# Tuning an antibody interface against an AsnC family regulator

The target is an AsnC family transcriptional regulator from Nitratireductor, possibly a single domain of it: MRPVFVQLRCKPGKTYEVADALYEREIASELYSTSGDYDLLLKVYIDDGVDVGKFINDHIANVPGIERSLTTLTFKAF

The starting binder was an antibody Fv: VH: EVQLQQSGAEVVRSGASVKLSCTASGFTSNNYMIHWVKQRPEKGLEWIGWIINPSRITYVPKFQGKATMTADTSSNTAYLQLSSLTSEDTAVYYCNARELGTPTYRRYWGQGTLVTVSA VL: DIVMTQSQKFMSTSVGDRVSITCKASQNISIFLAWYQQKPGQSPKLMIYSASSRQTGVPDRFTGSGSGTDFTLTISNMQSEDLADYFCQQKYERYSTFGAGTKLELK

This is the structural model for those sequences.
Amino acid sequence: MRPVFVQLRCKPGKTYEVADALYEREIASELYSTSGDYDLLLKVYIDDGVDVGKFINDHIANVPGIERSLTTLTFKAF
Amino acid sequence: EVQLQQSGAEVVRSGASVKLSCTASGFTSNNYMIHWVKQRPEKGLEWIGWIINPSRITYVPKFQGKATMTADTSSNTAYLQLSSLTSEDTAVYYCNARELGTPTYRRYWGQGTLVTVSA
Amino acid sequence: DIVMTQSQKFMSTSVGDRVSITCKASQNISIFLAWYQQKPGQSPKLMIYSASSRQTGVPDRFTGSGSGTDFTLTISNMQSEDLADYFCQQKYERYSTFGAGTKLELK
């Protein structure tokens, strides 16, 4: 398995609700509030061979309160 | 080894308050989440609320005003205070904890604390 | 609130049987359903998460299935140590809720 990073923009006033839902689903390894265009930075571990796009849509993007997301794949740790 | 040790059983009178404790050991960091859960026979389990890094507390709406959660990070102890006790508060109360910032998602349960509310 | 309903409070079974326990959600919760086992005097133990994923250390005879509103926990080749209360939990939103439980009993 390898880490995938997801930046989330939440609807106004919804950031804590989104964060709590992600923790309830037990998929967030790390979750931070951030400045800039996005409100949250999520780190998840995804098993090799899993369709990352489908995983994000099935487990993350359907959380109520998310406006948009940006997924960053990783290839190698330094 | 992660362990959660909860305080002993309580018998308290109606109208009083009680404060329960849950002490964690074996975590690799102070970055963990504590849930409190109420269980009554044949009524099932109910989340009360949770604490992340003592400063972030969320209550399930039905328990807002009934429950007060606090934590002492120096002793790795979380507390649940229940106020204005009634017979509906007679239950076993569990804490559970999850370490954050790790690639594995394990949740650990305390042994439970029985609270009995007498008239 | 999302209401989780387990219509059977008790189920009679025998060692070696195939047992199916059901749970129904009052609204679509996608796959965000967990199953717990609880034995007398013990804390709940997570068995299945995300509807069908087994927690580490859970025997292969435990299988979770379903999505949306209808979910099933199946125990194949039931063992005596599997006699317990089983309840579901929705994890769809921040205020998760539980079913009232189904107790497995010997015939």

HC and LC mark the binder's heavy and light chains, and residues without either label belong to the target. Numbering is sequential along each chain.

The site centered on an acidic helix carrying Glu17, Asp20, Tyr23, Glu24 and Arg25, followed by a loop from Glu26 to Ala28 and a strand at Ser29. Tyr45 lay by the heavy chain and His59 by the light chain.

None of these binders was made or tested, so all structures and binding effects are predictions. Each step was built on and compared with the baseline, the best design up to that point.

## 1. HC Arg98→Trp + HC Tyr105→Trp + LC Ser30→Thr

Two tryptophans in CDR-H3 and a threonine in CDR-L1 left predicted binding about the same, and the starting design remained the baseline. HC Trp98 exchanged a hydrogen bond to the Ala28 backbone for packing against Tyr23, Glu26 and Ala28. HC Trp105 reached beyond Glu26 and Ile27 to Val44 and Tyr45, while LC Thr30 stayed peripheral. Touching more of the target brought no net benefit.

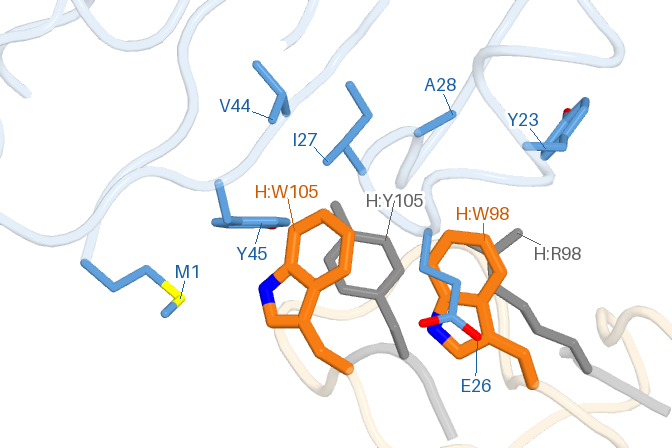
HC Arg98→Trp + HC Tyr105→Trp near Tyr23, Glu26 and Tyr45, with old side chains gray, new ones orange and target residues blue. Throughout, dashed lines are the polar contacts of just the one model drawn; only those that persist from model to model count as bonds in the text.

## 2. HC Pro103→Glu

With glutamate replacing this CDR-H3 proline, the design was predicted to bind more tightly and became the baseline. Proline had rested against Tyr45, and glutamate kept that contact while also reaching Met1. No salt bridge appeared, so the benefit may have come from a longer side chain or a less constrained backbone.

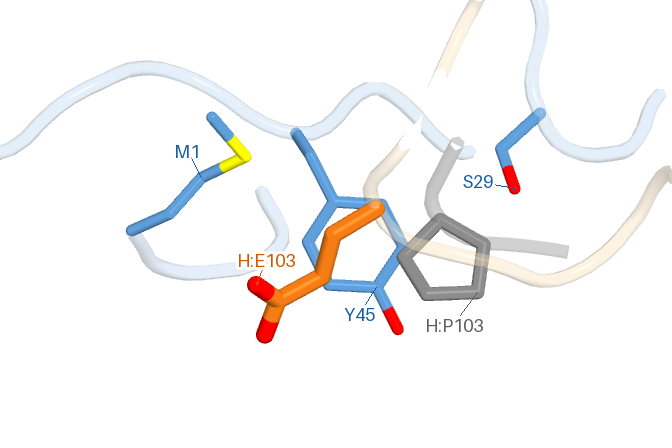
HC Pro103→Glu beside Met1, Ser29 and Tyr45.

## 3. HC Tyr105→His

Histidine at this CDR-H3 position came out behind in the prediction and was dropped. Tyrosine had lain along Glu26, Ile27 and Ala28, hydrogen bonding to the backbones of Ile27 and Tyr45. Histidine engaged only Glu26, through packing and a bond to its backbone. The smaller, more polar ring probably covered this loop less well.

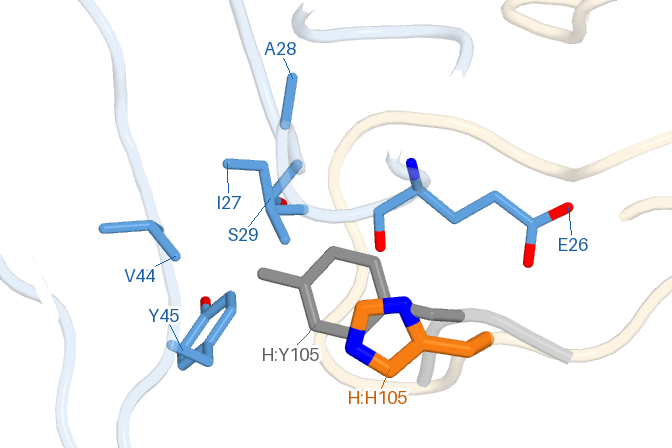
HC Tyr105→His with Glu26, Ile27, Ala28 and Tyr45.

## 4. HC Gly101→Lys + LC Phe32→Leu + LC Tyr92→Phe

The calculation favored these mutations in CDR-H3, CDR-L1 and CDR-L3, and all were carried forward. HC Lys101 preserved glycine's main-chain hydrogen bond with Ser29 and added packing against Glu30, bringing a positive charge near an acidic residue. LC Leu32 kept Arg25 but lost His59. LC Phe92 retained its backbone bond to Arg25 and its contact with Pro64, while its other packing shifted from Arg25 to Asn62.

Elsewhere, HC Trp47 met Glu24 and LC Ile31 met Asp58. The lysine is a plausible contributor, but its effect was not isolated.

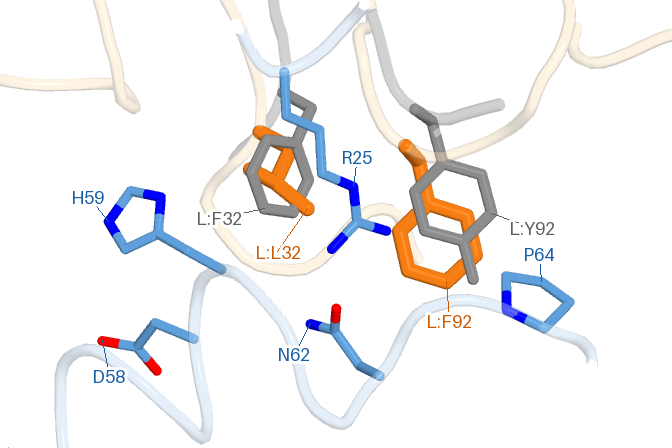
LC Phe32→Leu + LC Tyr92→Phe around Arg25, His59, Asn62 and Pro64.

## 5. HC Leu100→Pro + LC Arg94→Gly

Proline in CDR-H3 together with glycine in CDR-L3 was expected to give a much weaker binder, so the baseline stood. LC Arg94 had lain against Glu17 and formed a salt bridge with Asp20, neither of which glycine could do. HC Leu100 had only grazed the target, but proline restricts the backbone, and nearby HC Thr102 lost its bond to Ser29. Either mutation could have been costly.

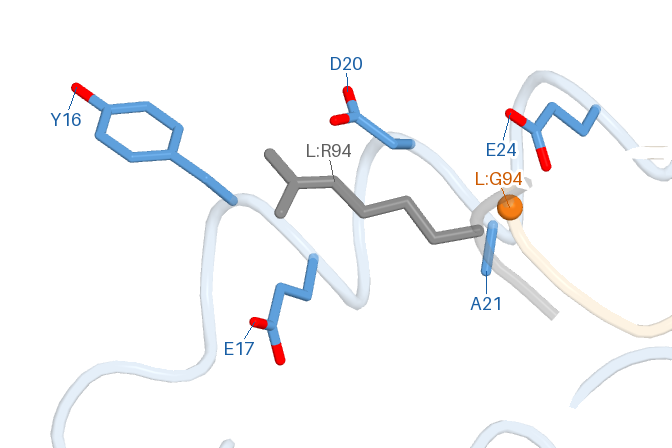
LC Arg94→Gly opposite Glu17, Asp20 and Glu24.

## 6. HC Glu103→Gly

Removing this CDR-H3 side chain was disfavored by the calculation, and glutamate stayed. Contact with Tyr45 nearly vanished, HC Lys101 and HC Thr102 lost their backbone bonds to Ser29, and HC Lys101 left Glu30. Glycine's flexibility may have loosened the whole segment, an example of how a mutation can act through its neighbors.

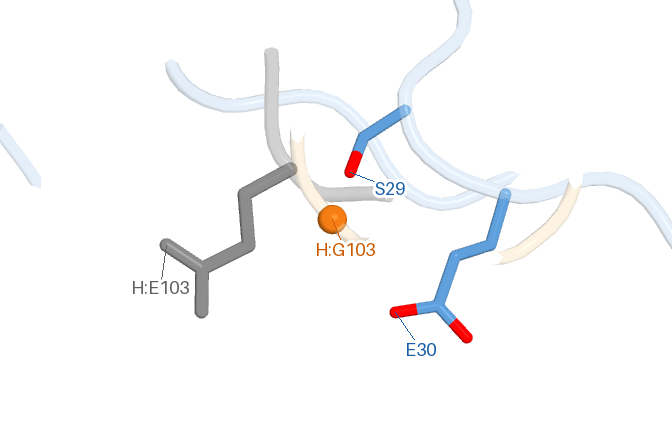
HC Glu103→Gly near Ser29 and Glu30, with the old binder overlaid on the new pose.

## 7. HC Leu100→Ser

The design with serine at this CDR-H3 position was predicted to bind more weakly and was set aside. Leucine had only brushed Tyr23 and Ser29, and serine brushed Ser29 alone. Such faint contacts do not explain the result, although leucine's nonpolar bulk might have supported the loop's shape.

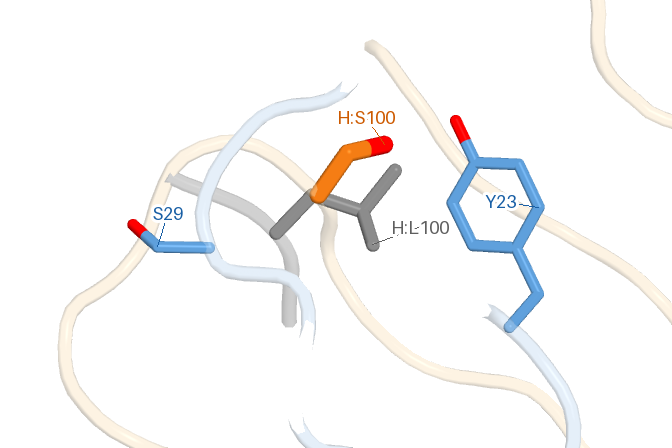
HC Leu100→Ser next to Tyr23 and Ser29.

## 8. LC Glu93→Asn

Asparagine at this CDR-L3 position made no clear difference to the prediction and was not adopted. Glutamate had been at the fringe of Ala21 and Glu24, and asparagine made only glancing contact with Ala21. Removing a negative charge near an acidic helix can help, but this side chain was apparently too loosely engaged to matter.

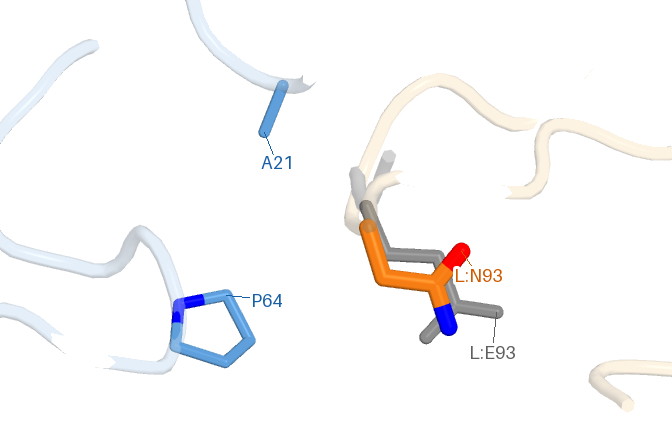
LC Glu93→Asn with Ala21 and Pro64.

## 9. LC Arg94→Lys

Exchanging arginine for lysine in CDR-L3 came out behind in the prediction, so arginine was retained. Lysine preserved the salt bridge with Asp20 but lost Glu17, and LC Lys91 stopped packing against Arg25. Positive charge alone seemed insufficient. Arginine's broad, flat guanidinium group probably spanned this helix face better than lysine's compact amine.

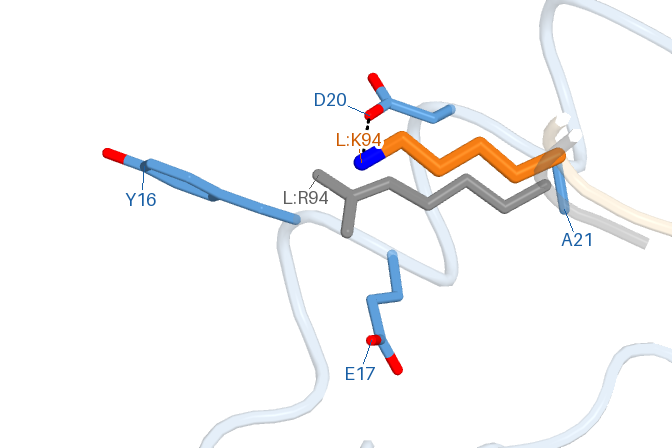
LC Arg94→Lys facing Glu17, Asp20 and Ala21.

## 10. HC Tyr105→Leu + LC Lys91→Leu

With leucines in CDR-H3 and CDR-L3, the design was expected to be a stronger binder and became the baseline. HC Leu105 lay against Ile27 and Ser29, giving up tyrosine's bond to the Ile27 backbone and its contacts with Glu26 and Ala28. LC Leu91 replaced a salt bridge to Glu26 with packing and stayed against Arg25. The backbones of LC Tyr95 and LC Ser96 gained hydrogen bonds to Glu24.

Burying a charge has a cost, and HC Arg107 already paired with Glu26, which may have made the lysine dispensable. Neither leucine was tried alone.

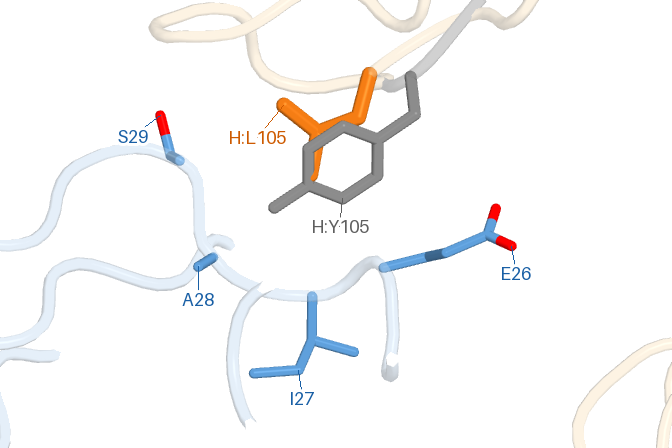
HC Tyr105→Leu along Glu26, Ile27, Ala28 and Ser29.

## 11. HC Arg56→His + HC Arg107→Lys + LC Ile31→Val

This combination across CDR-H2, CDR-H3 and CDR-L1 came out ahead in the prediction and was kept. HC His56 made a hydrogen bond to Asp20 in place of a salt bridge and leaned on Tyr23 instead of Tyr16. HC Lys107 maintained the pairing with Glu26, and LC Val31 still touched Asp58.

New hydrogen bonds joined HC Trp50 to Glu24 and LC Ser30 to the Asp58 backbone, while CDR-L3 gave up some contacts, including that of LC Arg94 with Glu17. A better overall fit to the helix could explain the gain, which belongs to the set as a whole.

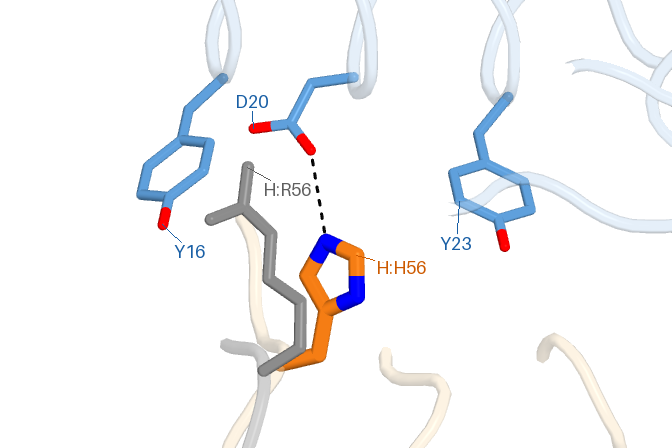
HC Arg56→His among Tyr16, Asp20 and Tyr23.

## 12. HC Glu103→Gln

Glutamine came out level with glutamate at this CDR-H3 position in the calculation, leaving the baseline unchanged. It kept the packing against Tyr45 and also touched Met1. Read alongside proline and glycine, this suggests that the position benefited from a fairly long side chain and had little need for negative charge.

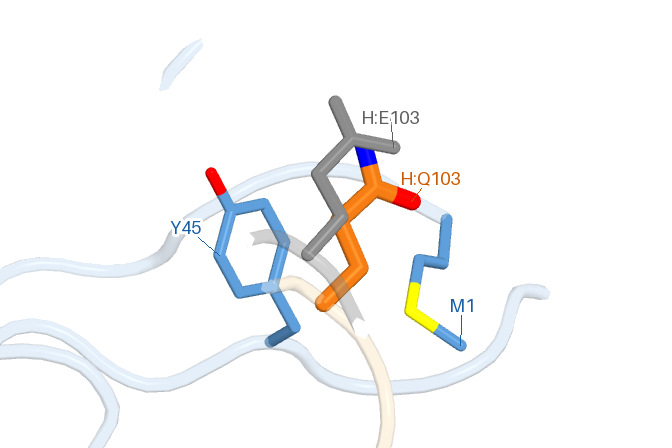
HC Glu103→Gln beside Met1 and Tyr45.

## 13. HC Ile52→Tyr + HC Arg98→Lys

These CDR-H2 and CDR-H3 mutations were strongly disfavored by the calculation and were discarded. HC Ile52 had pressed against Tyr23, whereas the larger tyrosine found no stable contact. HC Lys98 gained a salt bridge with Glu26 but lost arginine's bond to the Ala28 backbone, and HC Trp50 came away from Glu24. The new charge pair apparently could not offset the disruption, though each mutation's share is unknown.

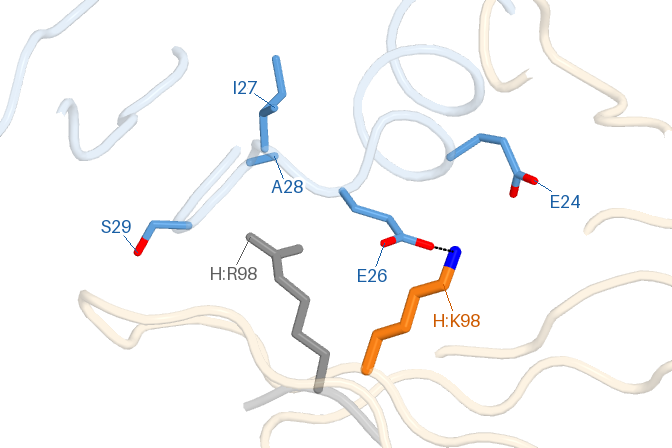
HC Arg98→Lys near Glu24, Glu26 and Ala28.

## 14. LC Leu32→Val + LC Arg94→Leu

With valine in CDR-L1 and leucine in CDR-L3, the design was predicted to bind far more weakly, and neither was kept. In the baseline, LC Arg94 formed salt bridges with Asp20 and Glu24 and lay across Ala21. Leucine merely touched Asp20. The shorter LC Val32 held Arg25 but missed His59, which LC Leu32 had regained. Depriving the acidic helix of its positive partner was probably a substantial part of the cost.

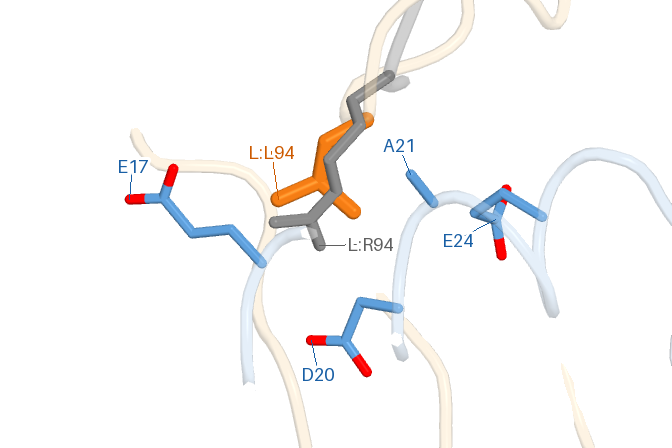
LC Arg94→Leu opposite Asp20, Ala21 and Glu24.

## 15. HC Lys101→Ile + LC Leu91→Phe + LC Phe92→Met

These CDR-H3 and CDR-L3 mutations fell far behind in the prediction, and the baseline held. HC Ile101 still engaged Ser29 and Glu30, and LC Met92 still engaged Arg25 and Asn62. LC Phe91 lost Glu26, while HC Trp47 left Glu24 and LC Arg94 left Ala21. These modest changes do not fully explain so large a drop. Crowding by LC Phe91 and the loss of positive charge near Glu30 are both possibilities.

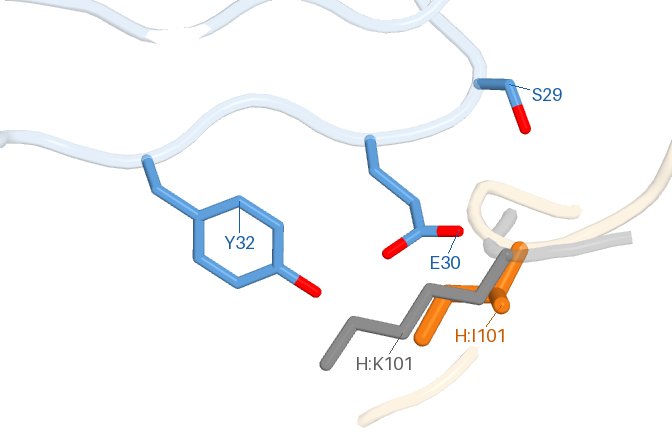
HC Lys101→Ile alongside Ser29, Glu30 and Tyr32.

## 16. HC Leu100→Ser + LC Leu91→Asp + LC Arg94→Asp

Serine in CDR-H3 and two aspartates in CDR-L3 were expected to make a far weaker binder and were rejected. The complex could not be modelled reliably, so the new contacts are unknown. In the baseline, HC Leu100 touched Tyr23, LC Leu91 faced Arg25 and Glu26, and LC Arg94 paired with Asp20 and Glu24. Repulsion between the aspartates and the target's acids is a reasonable inference, compounded by a serine already disfavored alone.

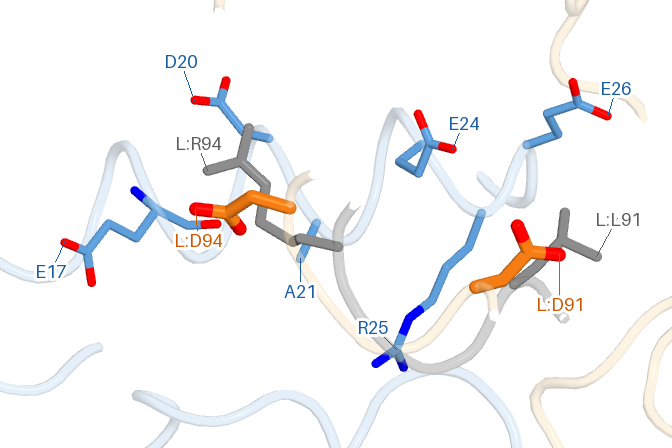
LC Leu91→Asp + LC Arg94→Asp with Asp20, Glu24, Arg25 and Glu26.

## 17. HC Leu100→Tyr + HC Lys107→Arg + LC Phe92→Tyr

The calculation disfavored this set in CDR-H3 and CDR-L3, which included two returns to starting residues, and it was not carried forward. HC Tyr100 lost leucine's packing against Tyr23 and only skimmed Ala28 and Ser29. HC Arg107 kept the Glu26 salt bridge, and LC Tyr92 added a hydrogen bond to the Asn62 backbone. HC Trp50 also lost Tyr23 and its bond to Glu24, so poorer helix packing may have outweighed the new polar contacts.

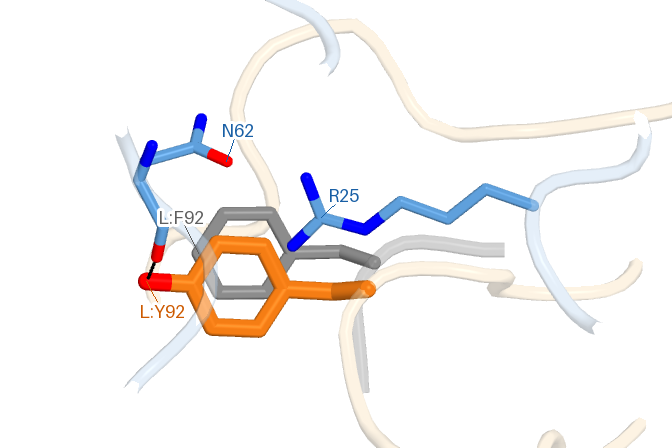
LC Phe92→Tyr beside Arg25 and Asn62.

## The resulting design

The best design was the baseline established in step 11: VH: EVQLQQSGAEVVRSGASVKLSCTASGFTSNNYMIHWVKQRPEKGLEWIGWIINPSHITYVPKFQGKATMTADTSSNTAYLQLSSLTSEDTAVYYCNARELKTETLRKYWGQGTLVTVSA VL: DIVMTQSQKFMSTSVGDRVSITCKASQNISVLLAWYQQKPGQSPKLMIYSASSRQTGVPDRFTGSGSGTDFTLTISNMQSEDLADYFCQQLFERYSTFGAGTKLELK

It carried HC Arg56→His + HC Gly101→Lys + HC Pro103→Glu + HC Tyr105→Leu + HC Arg107→Lys, together with LC Ile31→Val + LC Phe32→Leu + LC Lys91→Leu + LC Tyr92→Phe. It was predicted to bind far more tightly than the starting design, with a confidently modelled interface.

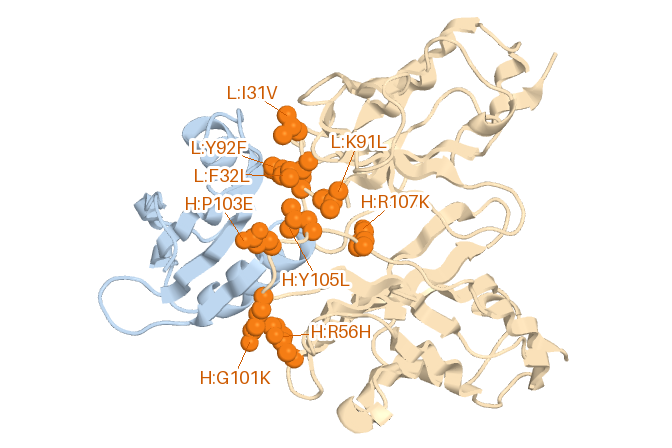
The whole final complex, with the target pale blue, the binder pale orange and side chains that differ from the start as orange spheres.

## What this target wants from a binder

At the acidic helix, the predictions favor LC Arg94 facing Asp20 and Glu24. Even lysine fell short, and every combination that removed the positive charge fell far behind. Beside it, the favored design surrounded Tyr23 with nonpolar and aromatic side chains: HC Met33, HC Trp50, HC Ile52, HC His56 and HC Leu100.

Along the loop and strand, they favor backbone bonds to Ser29 from HC Lys101 and HC Thr102, with glutamate or glutamine at HC position 103 against Tyr45. HC Arg98 bonded to the Ala28 backbone, and a basic residue at HC position 107 paired with Glu26. Nonpolar LC Leu32, LC Leu91 and LC Phe92 around Arg25 were favored too, as was HC Leu105, though only within combinations.

The predictions argue against serine at HC position 100, glycine at HC position 103 and histidine at HC position 105. Combined mutations also cast doubt on acids at LC positions 91 and 94, and on aromatic bulk at HC position 52 or LC position 91. An added contact or salt bridge did not guarantee a predicted gain, so each mutation is best judged together with what its neighbors gain or lose.